Mutations in a minibinder directed against YhbY

A protein surface that mixes acidic and nonpolar groups poses a problem of balance: a binder must cover the nonpolar patches without stranding charges away from water. The site considered here, on the bacterial ribosome assembly RNA-binding protein YhbY, was such a surface, with carboxylates lying beside a methionine and a tyrosine.

Target sequence: MSELTGKQKRFLRGLGNAIKATISVGKSGITDNTYLSVNNGFNTKELIKVKVQDGCDLDKKEVAEMISEGTQSQIVQIIGNNILLYKCHHEKPIITLPD

Starting binder, 71 residues: SERVRRLKREAKRLLLAVIRFIVENGMFDYLAQFNELRRQLRTVTSEREARRLIREIREFFAEVKEEAAAQ

This is the structural model for those sequences.
Amino acid sequence: MSELTGKQKRFLRGLGNAIKATISVGKSGITDNTYLSVNNGFNTKELIKVKVQDGCDLDKKEVAEMISEGTQSQIVQIIGNNILLYKCHHEKPIITLPD
Amino acid sequence: SERVRRLKREAKRLLLAVIRFIVENGMFDYLAQFNELRRQLRTVTSEREARRLIREIREFFAEVKEEAAAQ
């Protein structure tokens, strides 16, 4: 997957506004369950939102970088305590990105 | 300094390669040590520290790869 353009990121952010975070990172940091849960979510979705809990001491950019690299997904947005990640389903795409 | 920043970028690139490998291969027994190395990078301020940490990350990556190959 090539890098997302600014137009594509803005489109995905719009879709992301309606998405609730289903994975969180707490005071235990980024755990095996974090990576497994994000990968499992990408089995059926192309956009996943991760919430960094108040008790987590990790930098949100660092959390986003580790999770996106580990799950081979792309960072669309980091805003407040939320990280929006995108991963394309190459064989059966769900989201059609703008050109 | 620029040398320290360049070395820290190299260390981070290596850490990113390691976490991709760990997750791809389900090597989560190594996650605690990975997280410790990641934490150490945040406090590096000298060339000596950066080079030592890069060496440690490379040795760790080699150990993880060797274990994955043994499975």

The binder's first helix met target residues Y35, E65, M66, E69, G70 and Q72. Its second helix lay against target I30, T31, D32, Y35, L36, E62 and M66. All structures, and all verdicts on whether binding rose, fell or held steady, came from computation rather than measurement. Each design was made by mutating the best binder so far, called the reference, and was compared with it.

1. R20I with R38K was predicted to be strongly deleterious. In the reference, binder R20 on the first helix formed a salt bridge with target E69, and binder R38 on the second formed one with target E62. Isoleucine removed one charge and lysine shortened the reach of the other, but the variant could not be placed reliably, so its contacts were unknown.

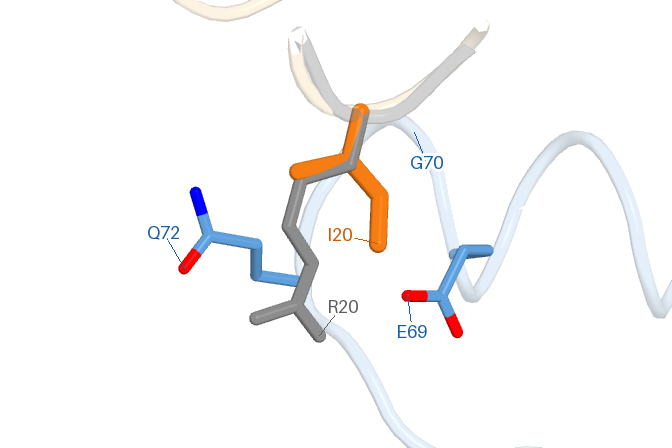
R20I laid onto the earlier pose near target E69, G70 and Q72, with the old side chain gray, the new one orange and target residues blue. Throughout, dashed lines are the polar contacts of just the one model drawn; the text follows the consensus of the predictions, so the two can differ.

2. V23F was expected to reduce affinity sharply. The valine, on the first helix, had rested against target Y35 and G70, whereas the phenylalanine variant had no dependable pose. Glycine lets a neighbouring helix approach closely, and the space was probably too tight for a ring.

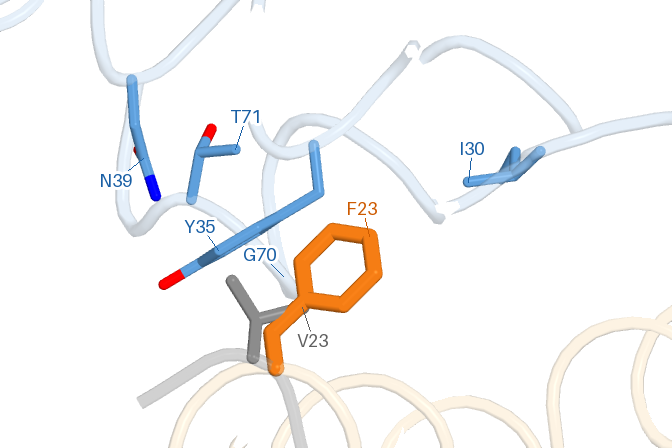
V23F among target I30, Y35, N39, G70 and T71.

3. Combining R20K and F34H was predicted to be harmful. Binder K20 still touched target Q72 but lost the salt bridge to E69. On the second helix, binder H34 only grazed target M66, which the more hydrophobic phenylalanine had covered. Either loss could have contributed.

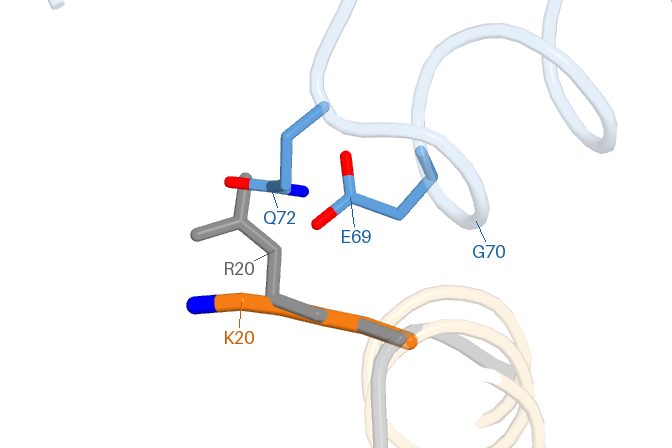
R20K beside target E69, G70 and Q72.

4. For V23K with R38E, the prediction was strongly deleterious, and no reliable complex emerged. A long, charged side chain replaced the valine beside target Y35 and G70, while a carboxylate replaced the partner of target E62. Crowding and charge repulsion were both plausible causes.

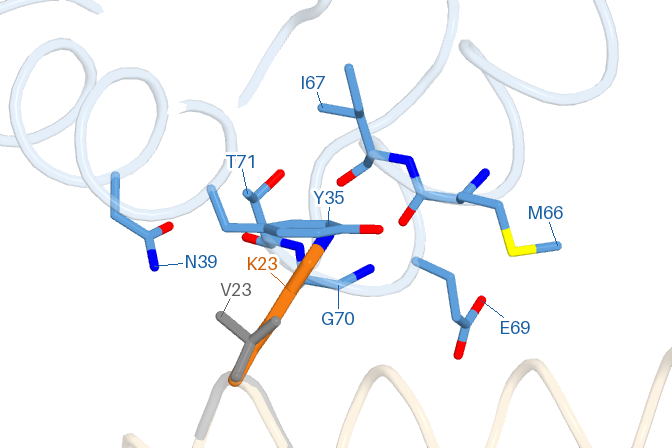
V23K laid onto the earlier pose, among target residues including Y35, M66, E69 and G70.

5. L16N and R38Q together were expected to reduce affinity greatly. Binder N16, on the first helix, kept the leucine's contact with target E69 but not with M66. Binder Q38 touched M66 but left target E62, which paired with binder R42 instead. Binder F34 also lost M66, suggesting that poorer nonpolar cover of this methionine was costly.

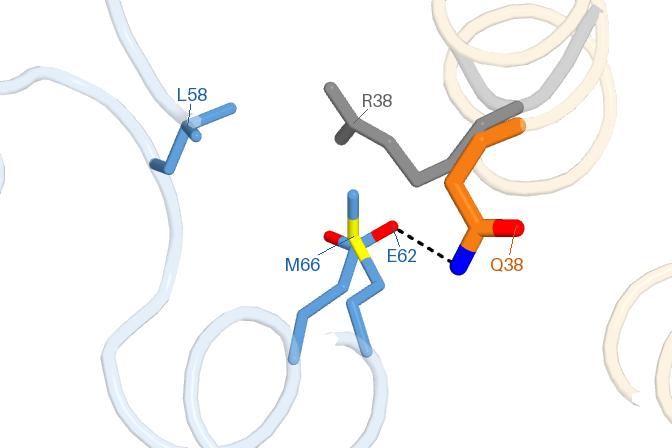
R38Q with target L58, E62 and M66.

6. E24Q was predicted to be deleterious. Like the glutamate, the glutamine on the first helix touched target Q72 and hydrogen-bonded to it, and binder R42 gained a salt bridge to target E62. The mutation removed a negative charge, but the contacts did not explain the decline.

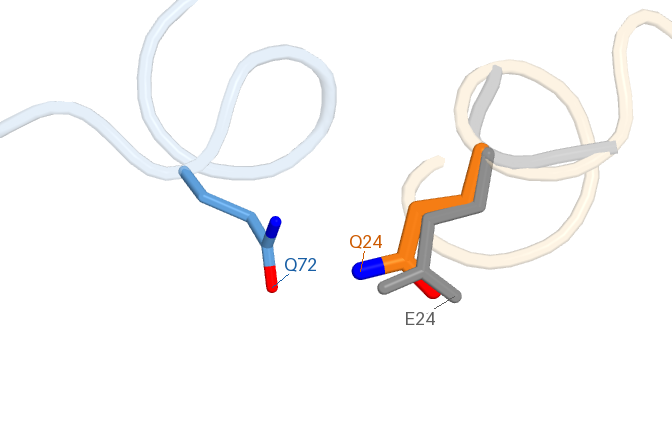
E24Q next to target Q72.

7. The pair R20A and R42Q was predicted to be neutral. Binder A20 still touched target E69, without a salt bridge, and Q42 on the second helix hydrogen-bonded to target E62, which the arginine had only brushed. Hydrogen bonds from binder E24 and N35 disappeared. The R20 salt bridge thus seemed dispensable here, although Q42 may have compensated. The reference was retained.

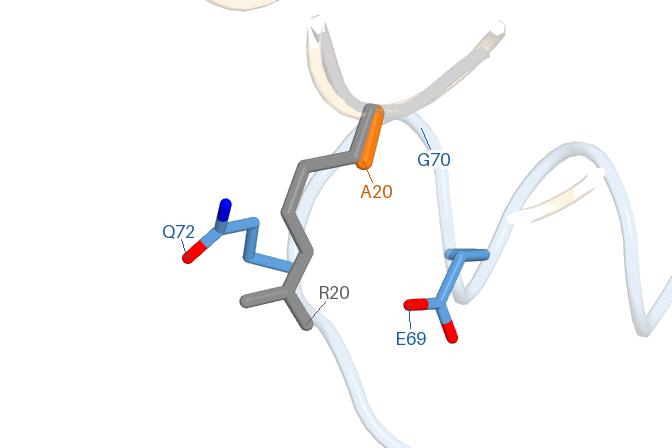
R20A facing target E69, G70 and Q72.

8. F28H with N35L was predicted to be very harmful. On the second helix, binder F28 had lain against target D32, Y35 and L36, and binder N35 had hydrogen-bonded to the backbone of target I30. Histidine is more polar than phenylalanine, and leucine's side chain cannot form that bond. With no trustworthy pose, neither could be singled out.

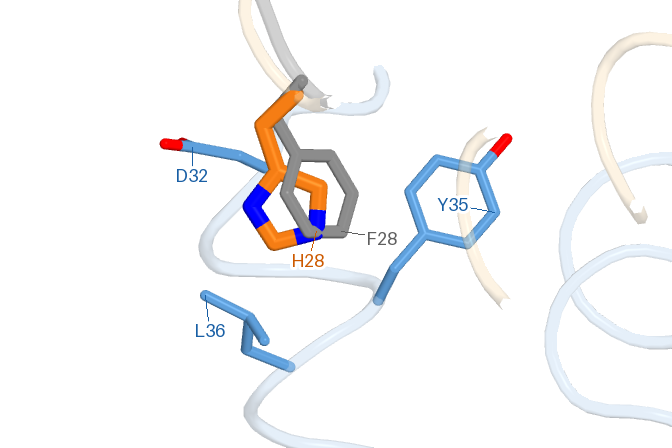
F28H laid onto the earlier pose by target D32, Y35 and L36.

9. A large reduction in affinity was expected from E24K. The glutamate had hydrogen-bonded to target Q72, and the lysine variant could not be positioned with confidence. Together with E24Q, this hinted that more positive charge here was unfavourable, although the reason remained unclear.

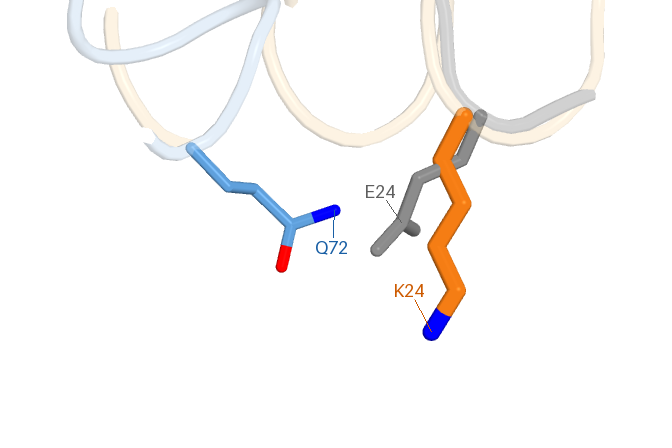
E24K near target Q72.

10. F34Y with R38I was predicted to be strongly deleterious. Both new residues touched target M66, and binder I38 reached target L58 but lost E62. Binder K12 paired with E62 instead, coming close to the like-charged target K61, while binder I19 and F28 lost target G70 and L36, respectively. The added hydroxyl or the branched isoleucine may have shifted the binder.

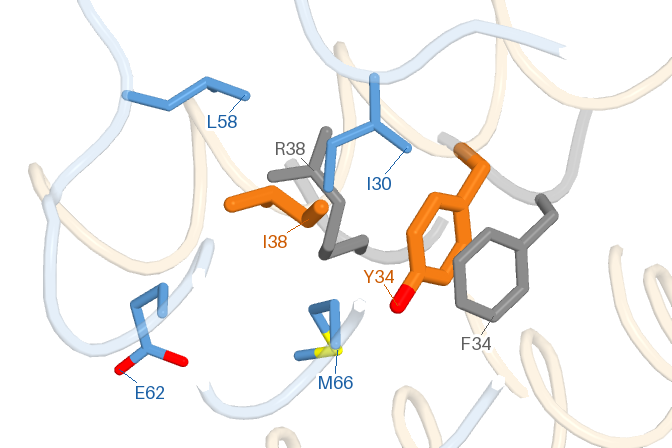
R38I and F34Y with target I30, L58, E62 and M66.

11. On its own, R20Y was predicted to be harmful. The tyrosine touched target Q72 but abandoned E69, and binder E24 lost its hydrogen bond to Q72. Since alanine had been tolerated alongside R42Q, a poorly fitting ring may have mattered as well as the missing charge.

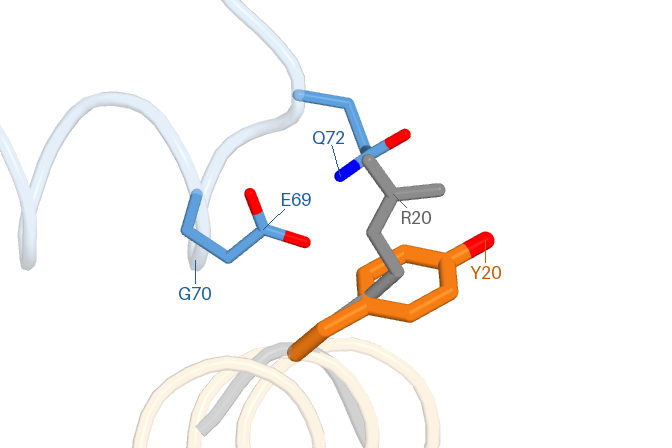
R20Y beside target E69, G70 and Q72.

12. R38M was predicted to be beneficial. Methionine preserved the arginine's contact with target E62 and M66, and binder R42 took over the salt bridge to E62. The hydrogen bond from binder E24 to target Q72 was lost, so it was apparently not essential. A flexible, unbranched, nonpolar side chain probably suited the surroundings of M66 better than a charged one. This design became the reference.

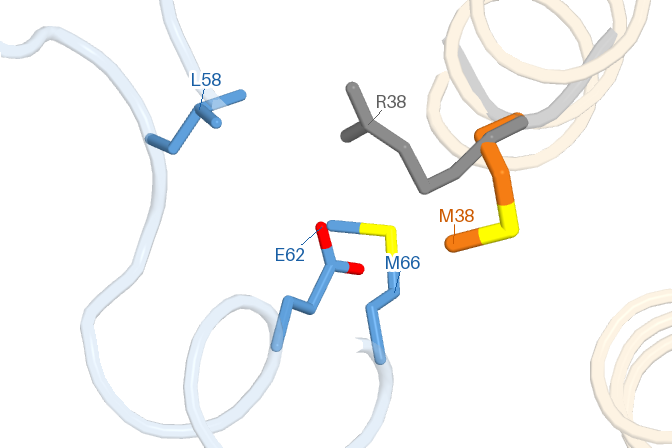
R38M against target L58, E62 and M66.

13. Adding R20A and N35Q was expected to reduce affinity greatly. Binder A20 scarcely reached target E69, G70 or Q72, and binder I19 and L31 lost target E69 and D32, respectively. Binder Q35 did hydrogen-bond to the backbone of target I30, which the asparagine only skimmed in this reference. The contrast with design 7 could have reflected the longer glutamine, the absence of R42Q or the presence of M38.

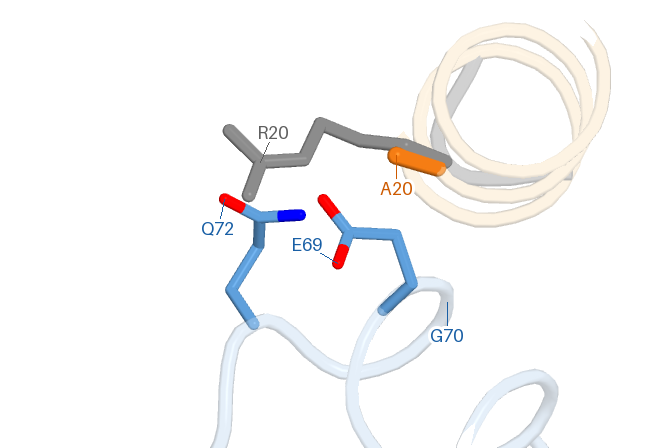
R20A near target E69, G70 and Q72.

14. R5E with A32K was predicted to be helpful. Neither position, on the first and second helices respectively, touched the target steadily before or after. Elsewhere, binder L15 and I19 gained target M66 and binder K12 settled against target E65, while some contacts with target G70, L36 and D32 lapsed. The effect was presumably indirect and could not be assigned to either mutation. Both were carried forward with M38 in the new reference.

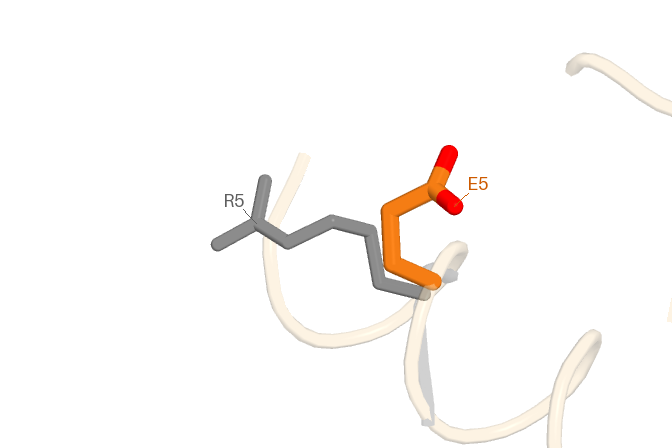
R5E with the old binder laid onto the new pose, and no target residue close enough to be drawn.

15. Together, E24T and R42H were predicted to be harmless. Binder position 24 now had no stable target contact with either residue. Binder H42 lay against target D59, giving up the arginine's hydrogen bond to the backbone of target D57. Both positions appeared to allow some variation, and the reference stayed unchanged.

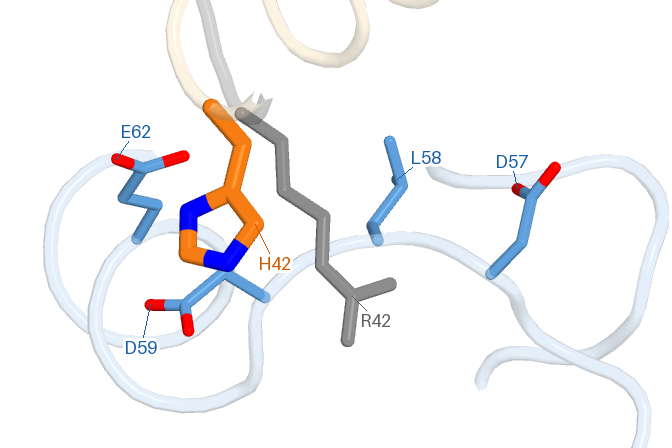
R42H with target D57, L58, D59 and E62.

16. E24D with F28D was expected to reduce affinity. Position 24 remained without steady contact. Binder D28 lost the phenylalanine's contact with target Y35 and placed a carboxylate close to that of target D32, while binder M38 lost target I30. Repulsion and the missing ring were likely causes, although D24 could not be excluded.

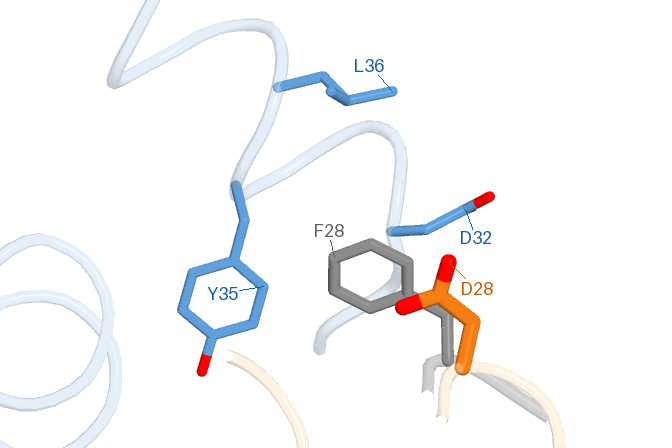
F28D beside target D32, Y35 and L36.

17. F28H with R42N was predicted to be deleterious. Binder H28 touched target D32 but no longer Y35, and binder N42 fell short of the hydrogen bond to the target D57 backbone. Because design 15 had tolerated losing that bond, replacement of the phenylalanine was the likelier cause.

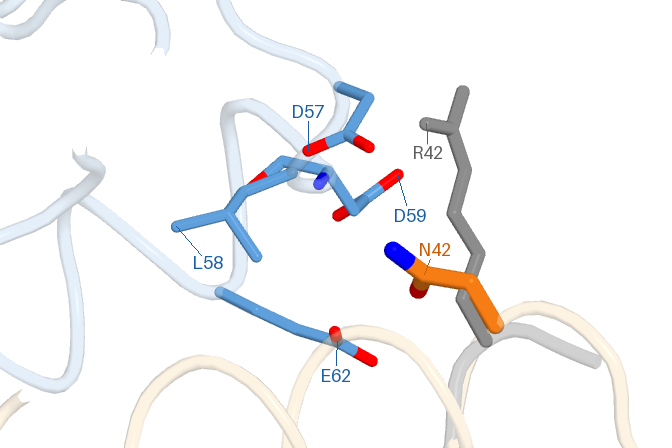
R42N near target D57, L58, D59 and E62.

The best binder overall was design 14, which carried R5E, A32K and R38M. It had a confidently modelled interface and was predicted to bind far better than the starting design.

Final sequence: SERVERLKREAKRLLLAVIRFIVENGMFDYLKQFNELMRQLRTVTSEREARRLIREIREFFAEVKEEAAAQ

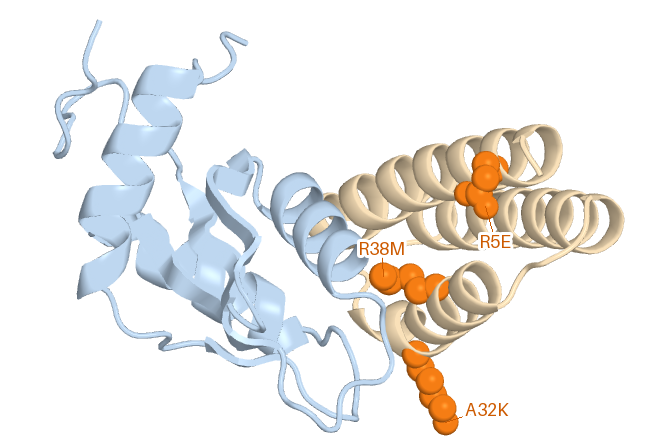
The final complex, with the target pale blue, the binder pale orange and side chains that differ from the start shown as orange spheres.

The predictions favoured a nonpolar centre around target M66, supplied by binder L15, L16, I19, F34 and M38. Methionine was the preferred residue among those tried at position 38, and in the final model it also reached target I30, L58, E62 and V63. Around target Y35, the favoured arrangement comprised binder I19, L31, a small nonpolar V23 and an aromatic F28.

Polar groups bordered this centre. Binder K12, R20 and R39 paired with target E65, E69 and D57, respectively, while binder N35 and R42 hydrogen-bonded to the target backbone. Positions 20 and 42 tolerated replacement in some combinations, and a new polar contact did not by itself signal better predicted binding.

Among single mutations, the predictions argued against a bulky ring at binder position 23, tyrosine at 20, and glutamine or especially lysine at 24. On the weaker evidence of paired mutations, they also disfavoured more polar residues at 16, 28 and 34, replacement of N35, and carboxylates facing target D32 or E62.